The target is nicotinic acid mononucleotide adenyltransferase from Flavobacteriaceae, or possibly one domain of it. The site is a surface of strands rich in aromatic and aliphatic side chains, bordered by loops carrying charged residues.

Target sequence: MKNLILIFAMLFTATLMAQNDKPLLEKEGDMVKATYYHDNGEIAQIGFYKDGKVHGKWKAYNLSGKKIAMGQYENGKKIGKWFFWTEDGTLNEVDYNDSRIVNVTKWKNSNPVVINK

Starting minibinder, 94 residues: DEEEEKKKAFIKFVKASNALDAIINKVAEKAKGDDAEELVILFGASFTTKKGYKKLLKLIAKIDPDDLGKFKKYWKKFKKNFKKVFGFDFGWDD

A model of the two together, with the target as the first chain:
């Protein structure tokens, strides 16, 4: 009984600490997984750090837990395709090379529309 | 019209996001010790808490004060256009 109550208290404390101004950091091999939270306790961002820089897959979520952004970093720079799900229900695709925007494509009902800068 | 304004807001959001990344990378190159790692962790926190934003600004001011004003400008642009694009305030309210 006492040990079970203590375990729940530690779980609540960990959850509360993850909701303050510091992310939850978890070591995964040579990378660190980071989870950031909205004030309502839902996940705001999940991603990775390597050698003290943003790295790997990063995702962002709205207040209802729906994905709003996804992409990849390499050595602190955006690479490849980034996807943004905007409020109007469209998917926006941004192509990067070395953190530079190469192209922007808007997808509505699977029909792309190129959006230039 | 409303559709055209949303397209413009999305481009502004993306450009502000890229400018913030570039500034953080520049400040991180000047950082010493564990400050570079703390900087990027606080950058992520600045989008979720006011306390994280204030801590980030203090660290930028310590490492590279000349970029502080530019960072604050693009952070405000990012937040403004983020709201137009995604329909909610990313991070924190006043």
């Amino acid at each position: 009984m006492k040990n079970l109550i203590l375990i729940f208290a530690m779980l609540f404390t960990a959850t509360l600490m993850a909701q303050n101004d510091k992310p939850l950091l978890e070591k995964e091999g040579d990378m660190v997984k980071a989870t950031y939270y909205h004030d309502n306790g839902e996940i705001a961002q999940i991603g990775f750090y390597k050698d003290g820089k943003v790295h790997g897959k990063w995702k962002a979520y709205n207040l209802s837990g729906k994905k709003i952004a996804m992409g990849q970093y390499e050595n602190g720079k955006k690479i490849g395709k980034w996807f943004f799900w905007t409020e109007d229900g469209t998917l926006n695709e941004v192509d990067y090379n070395d953190s530079r925007i190469v192209n922007v494509t808007k997808w509505k009902n699977s029909n792309p529309v190129v959006i230039n800068k | 019209d409303e559709e055209e304004e949303k397209k413009k807001a999305f481009i502004k959001f993306v450009k502000a996001s890229n400018a913030l990344d570039a500034i953080i990378n520049k400040v991180a190159e000047k950082a010493k010790g564990d400050d570079a790692e703390e900087l990027v962790i606080l950058f992520g926190a600045s989008f979720t808490t006011k306390k994280g934003y204030k801590k980030l600004l203090k660290l930028i001011a310590k490492i590279d004060p000349d970029d502080l004003g530019k960072f604050k400008k693009y952070w405000k642009k990012f937040k403004k256009n983020f709201k137009k694009v995604f329909g909610f305030d990313f991070g924190w309210d006043d």

All structures and binding effects here are inferred by computation, not observed. Each mutant is made from the current lead, the best binder so far, and only predicted improvements are carried forward.

## Mutant 1

Does F10R+F88M help, hurt, or make no difference?

Prediction: It hurts greatly. No reliable complex emerges. Binder F10 had rested against target F84, T86, N92, V94 and V104, and binder F88 against target N62, L63 and I68. Arginine probably suits the first, largely nonpolar patch poorly, though either mutation could contribute.

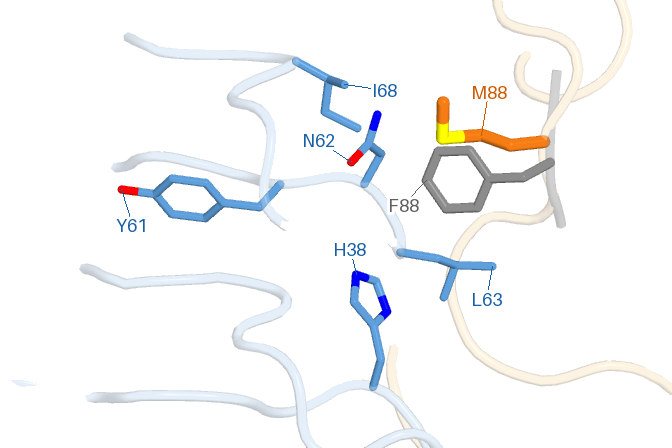
F88M on the earlier pose, with the old side chain gray, the new one orange, and target residues including N62, L63 and I68 blue. These views use one predicted model apiece and draw its polar contacts as dashes; a bond that most other predictions lack is treated as absent in the text.

## Mutant 2

Would E3V+F10Y+N25S make a stronger or a weaker candidate?

Prediction: Much weaker, it seems. The binder cannot be placed with confidence. Its E3 had no steady contact, so likelier causes are the hydroxyl added at position 10 or the shortening of N25, which had hydrogen-bonded to the target G76 backbone.

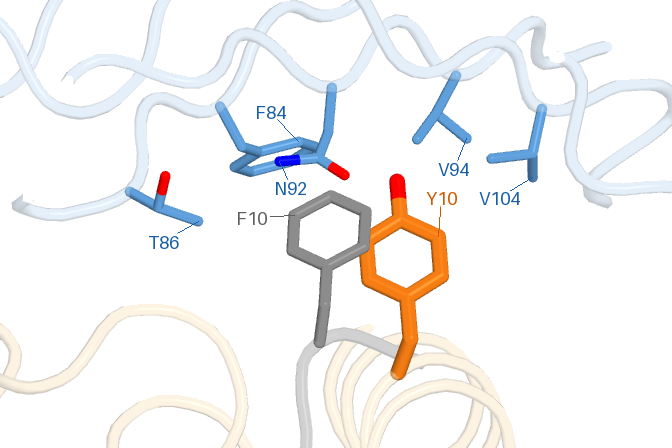
F10Y beside target F84, T86, N92, V94 and V104.

## Mutant 3

Does V14L+N18D impair binding?

Prediction: No, it improves binding, and this becomes the current lead. Binder V14 touched only target I101, while the longer leucine also reaches F84 and V94. Binder D18 keeps the contacts with target Y96 and turns a hydrogen bond to target K78 into a salt bridge. Fuller packing and charge pairing may both help.

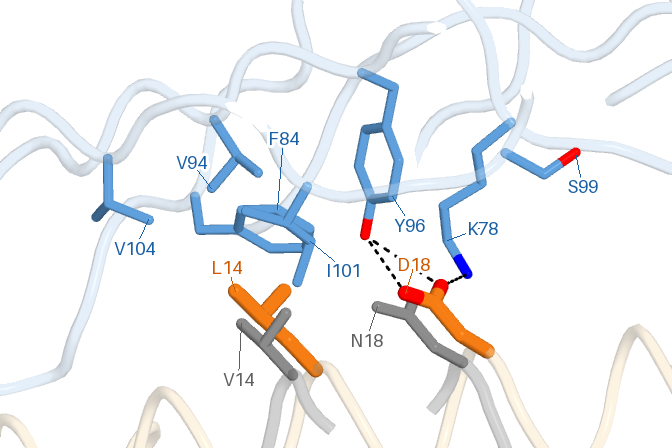
V14L+N18D with target K78, F84, V94, Y96 and I101.

## Mutant 4

Is E3K+L14H+N25A an upgrade over the current lead?

Prediction: No, it is a large downgrade, with no dependable pose. Histidine brings polarity to the greasy patch around binder L14, and alanine cannot make the side-chain bond to target G76. Binder E3 pairs with target K108 in this lead, so reversing its charge may add to the harm.

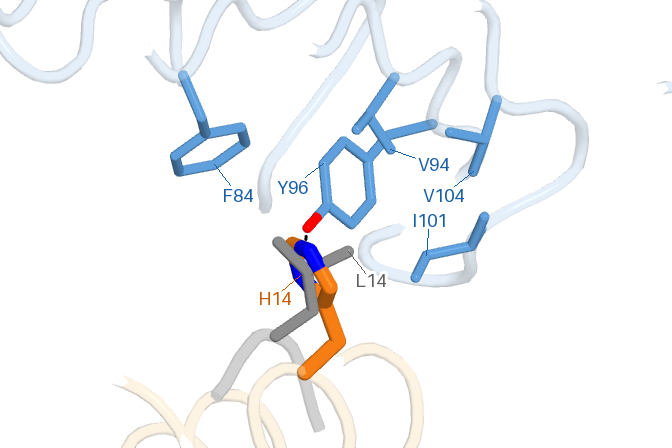
L14H among target F84, V94, Y96 and I101.

## Mutant 5

If V40L+I41N+T48Q were the only difference from the current lead, would binding stay the same?

Prediction: No, it would decrease. Binder V40 and I41 both lay against target Y49 and made backbone hydrogen bonds, to target Y49 and Y36 respectively. Now L40 only grazes target G52, N41 has no steady partner, and position 48 remains marginal. New contacts from binder E29 and F43 apparently do not compensate.

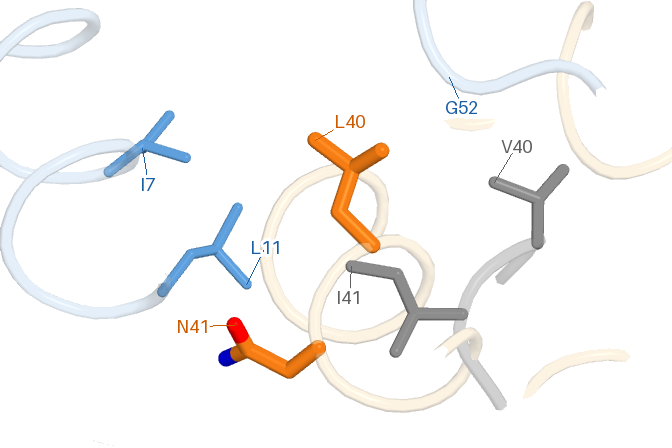
V40L+I41N near target I7, L11 and G52, with the lead laid onto the mutant's pose.

## Mutant 6

True or false: T49K+K51E+F86V strengthens binding.

Prediction: False; binding gets far weaker, and no convincing arrangement is found. Binder K51 had formed a salt bridge with target D21, which glutamate would likely repel, while binder T49 sat against that same aspartate. Valine is probably too small to replace binder F86 across target I68, F84, W85 and T86.

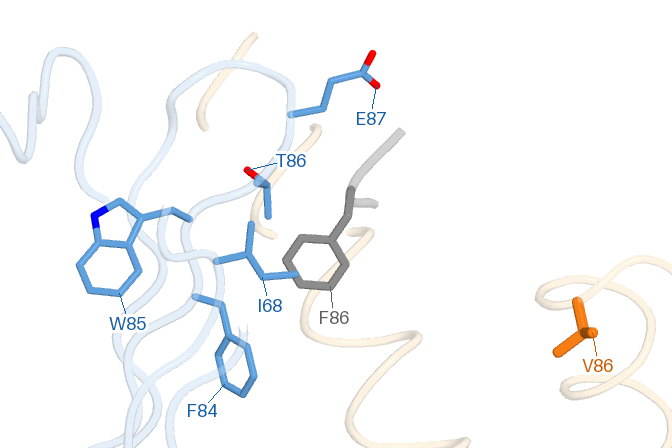
F86V on the earlier pose, with target I68, F84, W85 and T86.

## Mutant 7

Rate D34S+G44R+T49S: helps, hurts, or neutral?

Prediction: It helps, and all three mutations join the current lead. Binder G44 hardly reached the target. Arginine lies along target Y36, Q45, W58 and Y73 and hydrogen-bonds to Q45 and Y73, although binder D21 loses its hold on Y73. Binder position 34 still has no steady contact, and 49 still meets target D21. Filling the aromatic patch is the likeliest benefit, but G44R is not tested alone.

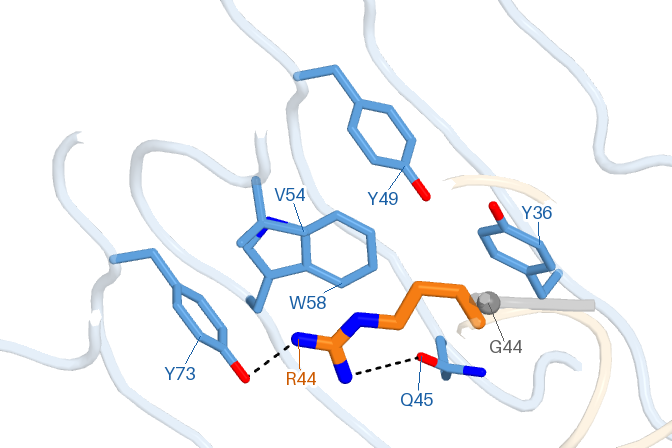
G44R with target Y36, Q45, W58 and Y73.

## Mutant 8

Would G52N+F88N be a stronger or a weaker candidate?

Prediction: Neither; it seems equivalent, so the lead stands. Binder position 88 gives up its packing against target N62, L63 and I68, while binder N52 gains a hydrogen bond to the target D21 backbone. Either the ring is dispensable or new contacts offset its loss.

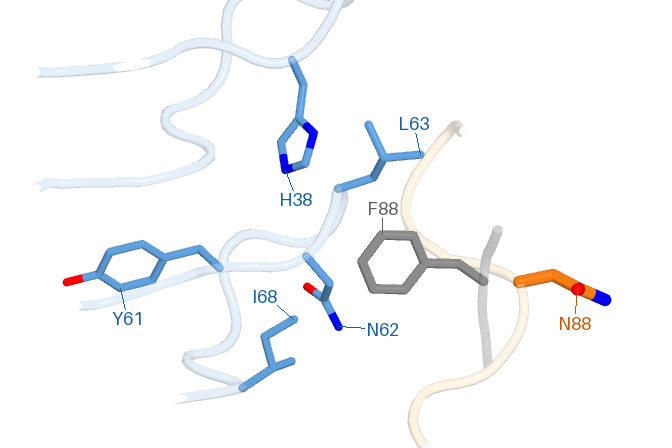
F88N beside target N62, L63 and I68.

## Mutant 9

Does F10L+R44M impair binding?

Prediction: Yes, binding is impaired. Of the phenylalanine's partners, binder L10 retains only target N92. Binder M44 still lies against target Y36 and W58 but lacks arginine's side-chain hydrogen bonds to target Q45 and Y73. Both losses plausibly matter.

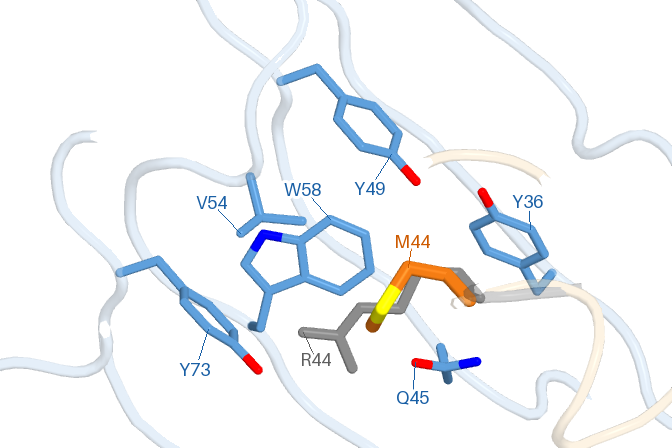
R44M among target Y36, Q45, V54, W58 and Y73.

## Mutant 10

Is D21F+F86N an upgrade over the current lead?

Prediction: No, it is a steep downgrade. The binder docks differently. Its position 21 trades a salt bridge with target K78 for contact with target M10 and L16, and its N86 finds no steady partner. Losing a charge pair and an aromatic anchor together may undo the original fit.

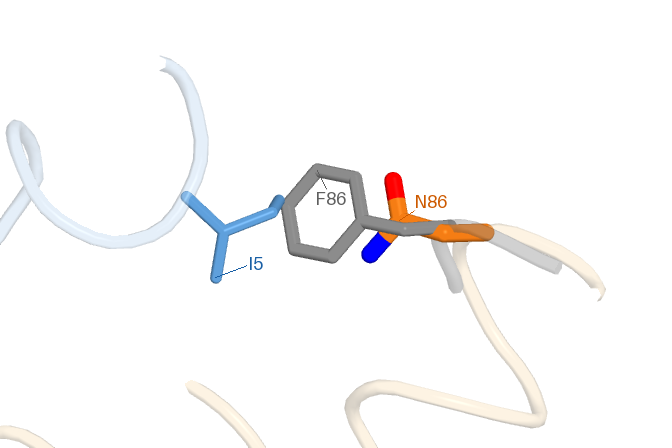
F86N and target I5, with the lead laid onto the mutant's pose.

## Mutant 11

With only F10I+F86S+G87K changed, would binding remain the same?

Prediction: No, it would decrease. Binder I10 reaches only target N92, and binder S86 merely brushes target E87. Binder K87 now leans on E87, but that seems a poor exchange for two rings covering the patch around target F84.

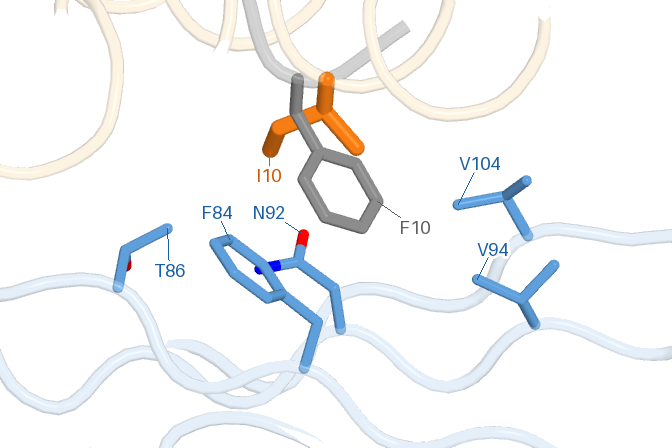
F10I with target F84, T86, N92, V94 and V104.

## Mutant 12

True or false: N25D+K51N strengthens binding.

Prediction: False; binding gets weaker. Binder D25 lacks asparagine's donor group and loses the hydrogen bond to the target G76 backbone. Binder N51 still meets target D21, but through a hydrogen bond instead of a salt bridge. Either change could account for the decline.

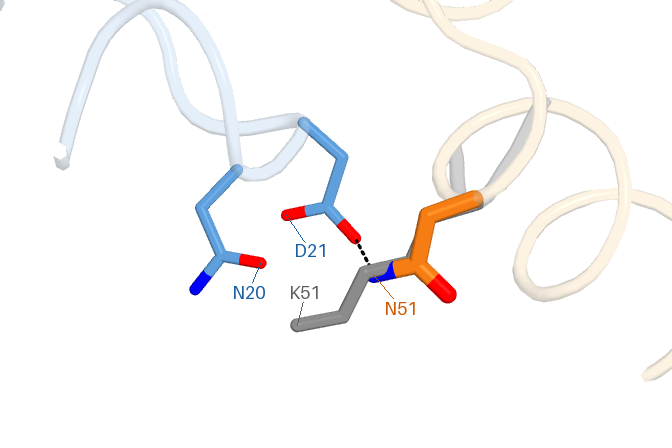
K51N beside target N20 and D21.

## Mutant 13

Rate L14F+D18W+F47V: helps, hurts, or neutral?

Prediction: It hurts. Binder F14 keeps leucine's partners and adds target Y96, and binder position 47 stays peripheral. Binder W18, however, abandons target K78 and Y96 for S99. The lost salt bridge and hydrogen bond are the most evident explanation.

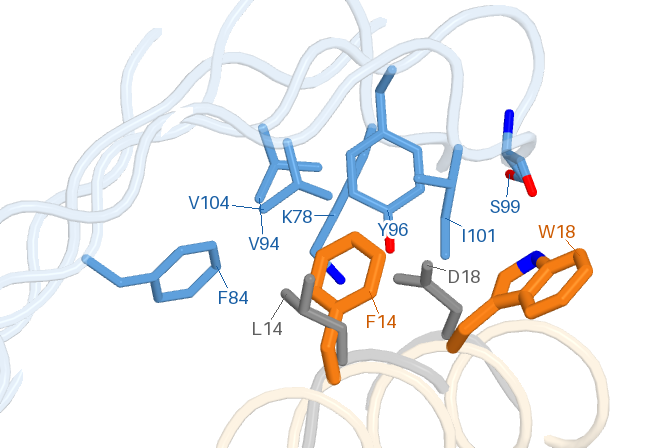
L14F+D18W with target K78, F84, Y96, S99 and I101.

## Mutant 14

Would F47S+F86N make a stronger or a weaker candidate?

Prediction: Weaker, it seems. Binder S47 gains a hydrogen bond to target Q45, but binder N86 only skims target T86 and E87. Its neighbours V85 and F88 also lose contacts, suggesting that the F86 ring helps seat this whole stretch.

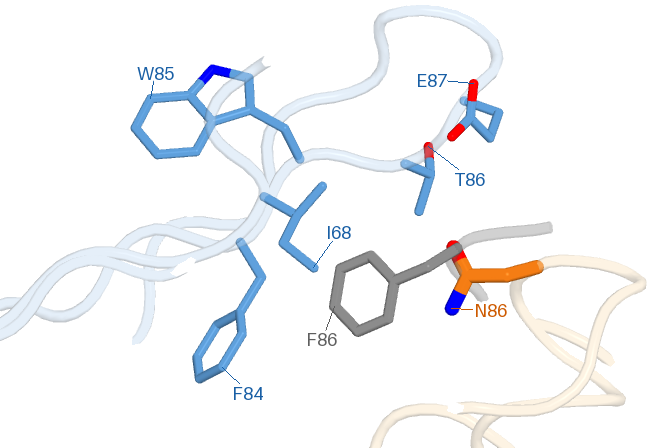
F86N near target I68, F84, W85, T86 and E87.

## Mutant 15

Does I11L+T48V+D67A impair binding?

Prediction: No; binding is left about intact, and the lead is unchanged. Binder position 11 lets go of target I115, position 48 loses its hydrogen bond to the target Y37 backbone, and position 67 has no steady contact either way. The lost interactions appear to contribute little.

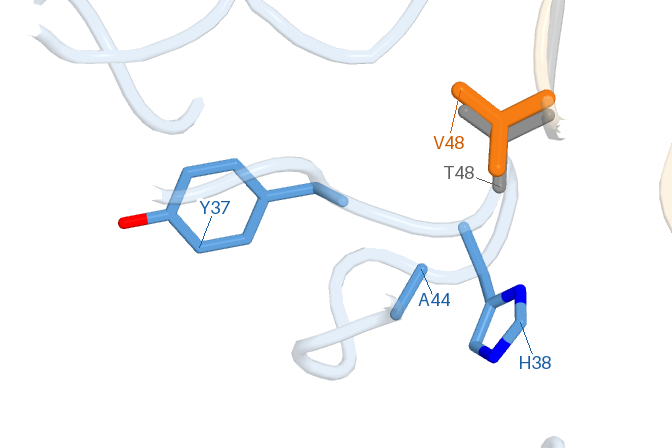
T48V beside target Y37, H38 and A44.

## Mutant 16

Is K6M+D21S+N25H an upgrade over the current lead?

Prediction: No, it is a major downgrade. Binder M6 keeps contact with target D88, but the pose shifts. Binder positions 21 and 25 leave target K78 and G76 for L11 and F8, and binder S17 and D18 lose hydrogen bonds. This polar network probably holds the first helix in register.

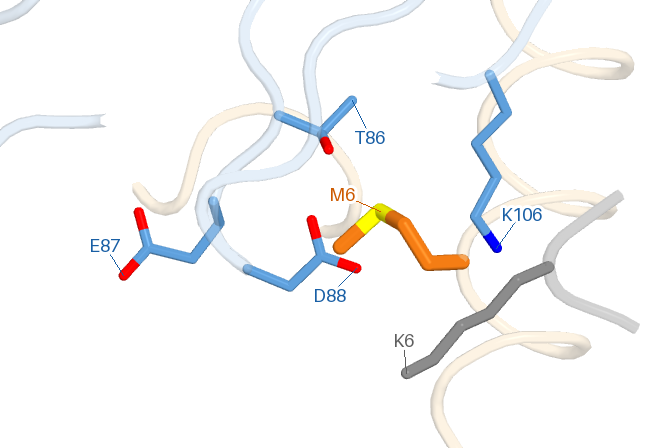
K6M with target T86, E87, D88 and K106.

## Mutant 17

If F10Y+A45E+F47M were the only difference, would binding hold steady?

Prediction: No, it would fall sharply. The binder's placement becomes uncertain, so no new contacts explain the result. Binder A45 had sat against target D21 and Y36, where glutamate could bring crowding and repulsion. The tyrosine hydroxyl is again a suspect, whereas binder F47 had little contact to lose.

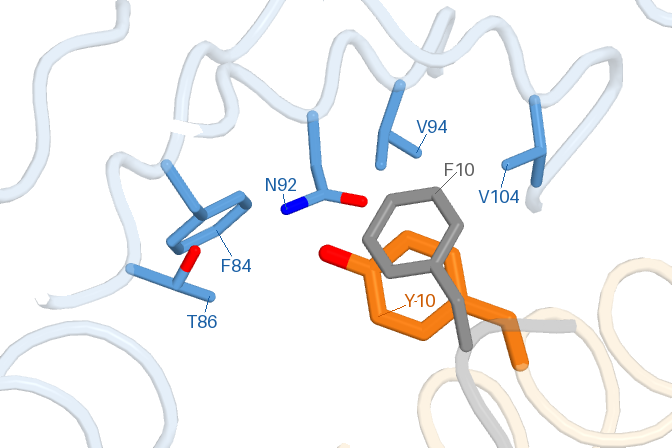
F10Y among target F84, T86, N92, V94 and V104.

## Mutant 18

True or false: I11L+F47I strengthens binding.

Prediction: False; binding is essentially unchanged, and the lead stays. Binder L11 slips from target I115 to a glancing contact with N116, while binder I47, like the phenylalanine, just grazes target Q45. Both positions seem peripheral.

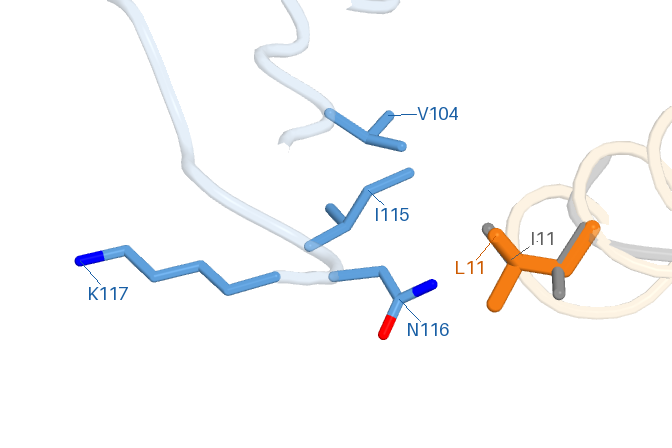
I11L near target V104, I115 and N116.

## Mutant 19

Does N25L+I41N+F88H help, hurt, or make no difference?

Prediction: It hurts greatly, leaving no trustworthy pose. Leucine cannot supply the side-chain hydrogen bond to target G76, and asparagine replaces the nonpolar group that met target P23 and Y49. Histidine also alters the ring beside target I68. Their separate effects are unresolved.

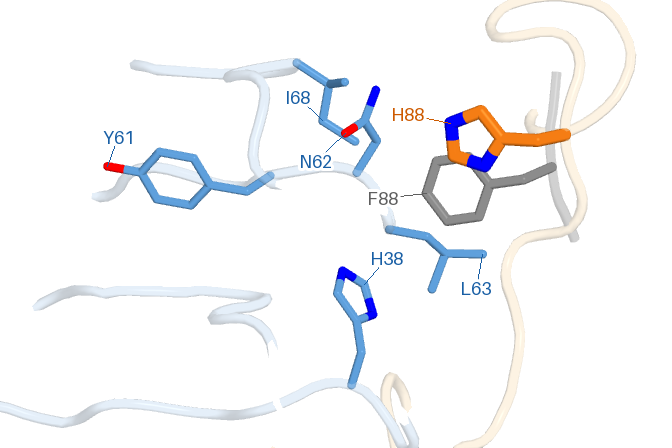
F88H on the earlier pose, with target N62, L63 and I68.

## What the target wants

The best design is mutant 7, which carries V14L+N18D+D34S+G44R+T49S. It is predicted to bind far better than the starting design, with a confidently modelled interface.

Final sequence: DEEEEKKKAFIKFLKASDALDAIINKVAEKAKGSDAEELVILFRASFTSKKGYKKLLKLIAKIDPDDLGKFKKYWKKFKKNFKKVFGFDFGWDD

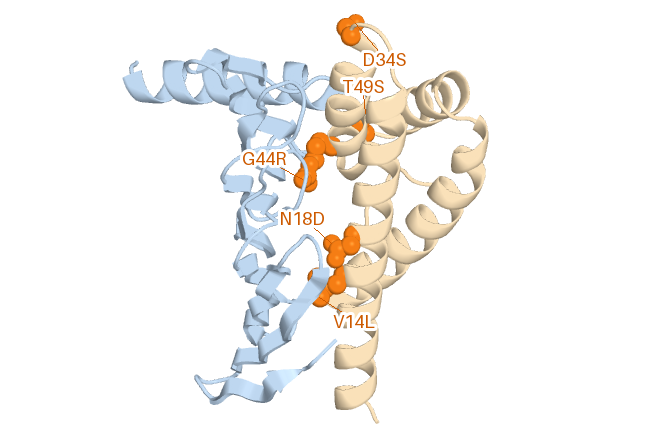
The final complex, with the target pale blue, the binder pale orange, and side chains that differ from the start as orange spheres.

The predictions favor hydrophobic cover around target F84: phenylalanine at binder positions 10 and 86, and leucine at 14. Alongside it, they favor binder D18 and D21 pairing with target K78, and binder N25 donating a hydrogen bond to the target G76 backbone.

Further along the binder, they favor nonpolar V40 and I41 against target Y49, and arginine at 44, which combines packing against aromatic rings with hydrogen bonding. Near target D21, a small residue at binder 45 and a positive charge at 51 look best. Binder positions 11, 47, 48 and 88 each tolerate at least one substitution.

Because every mutant combines mutations, these assignments remain inferences. The predictions argue against shrinking or adding polarity to binder 10 and 86, placing polar groups at 14 or 41, removing the acids that face target K78, and bringing negative charge near target D21.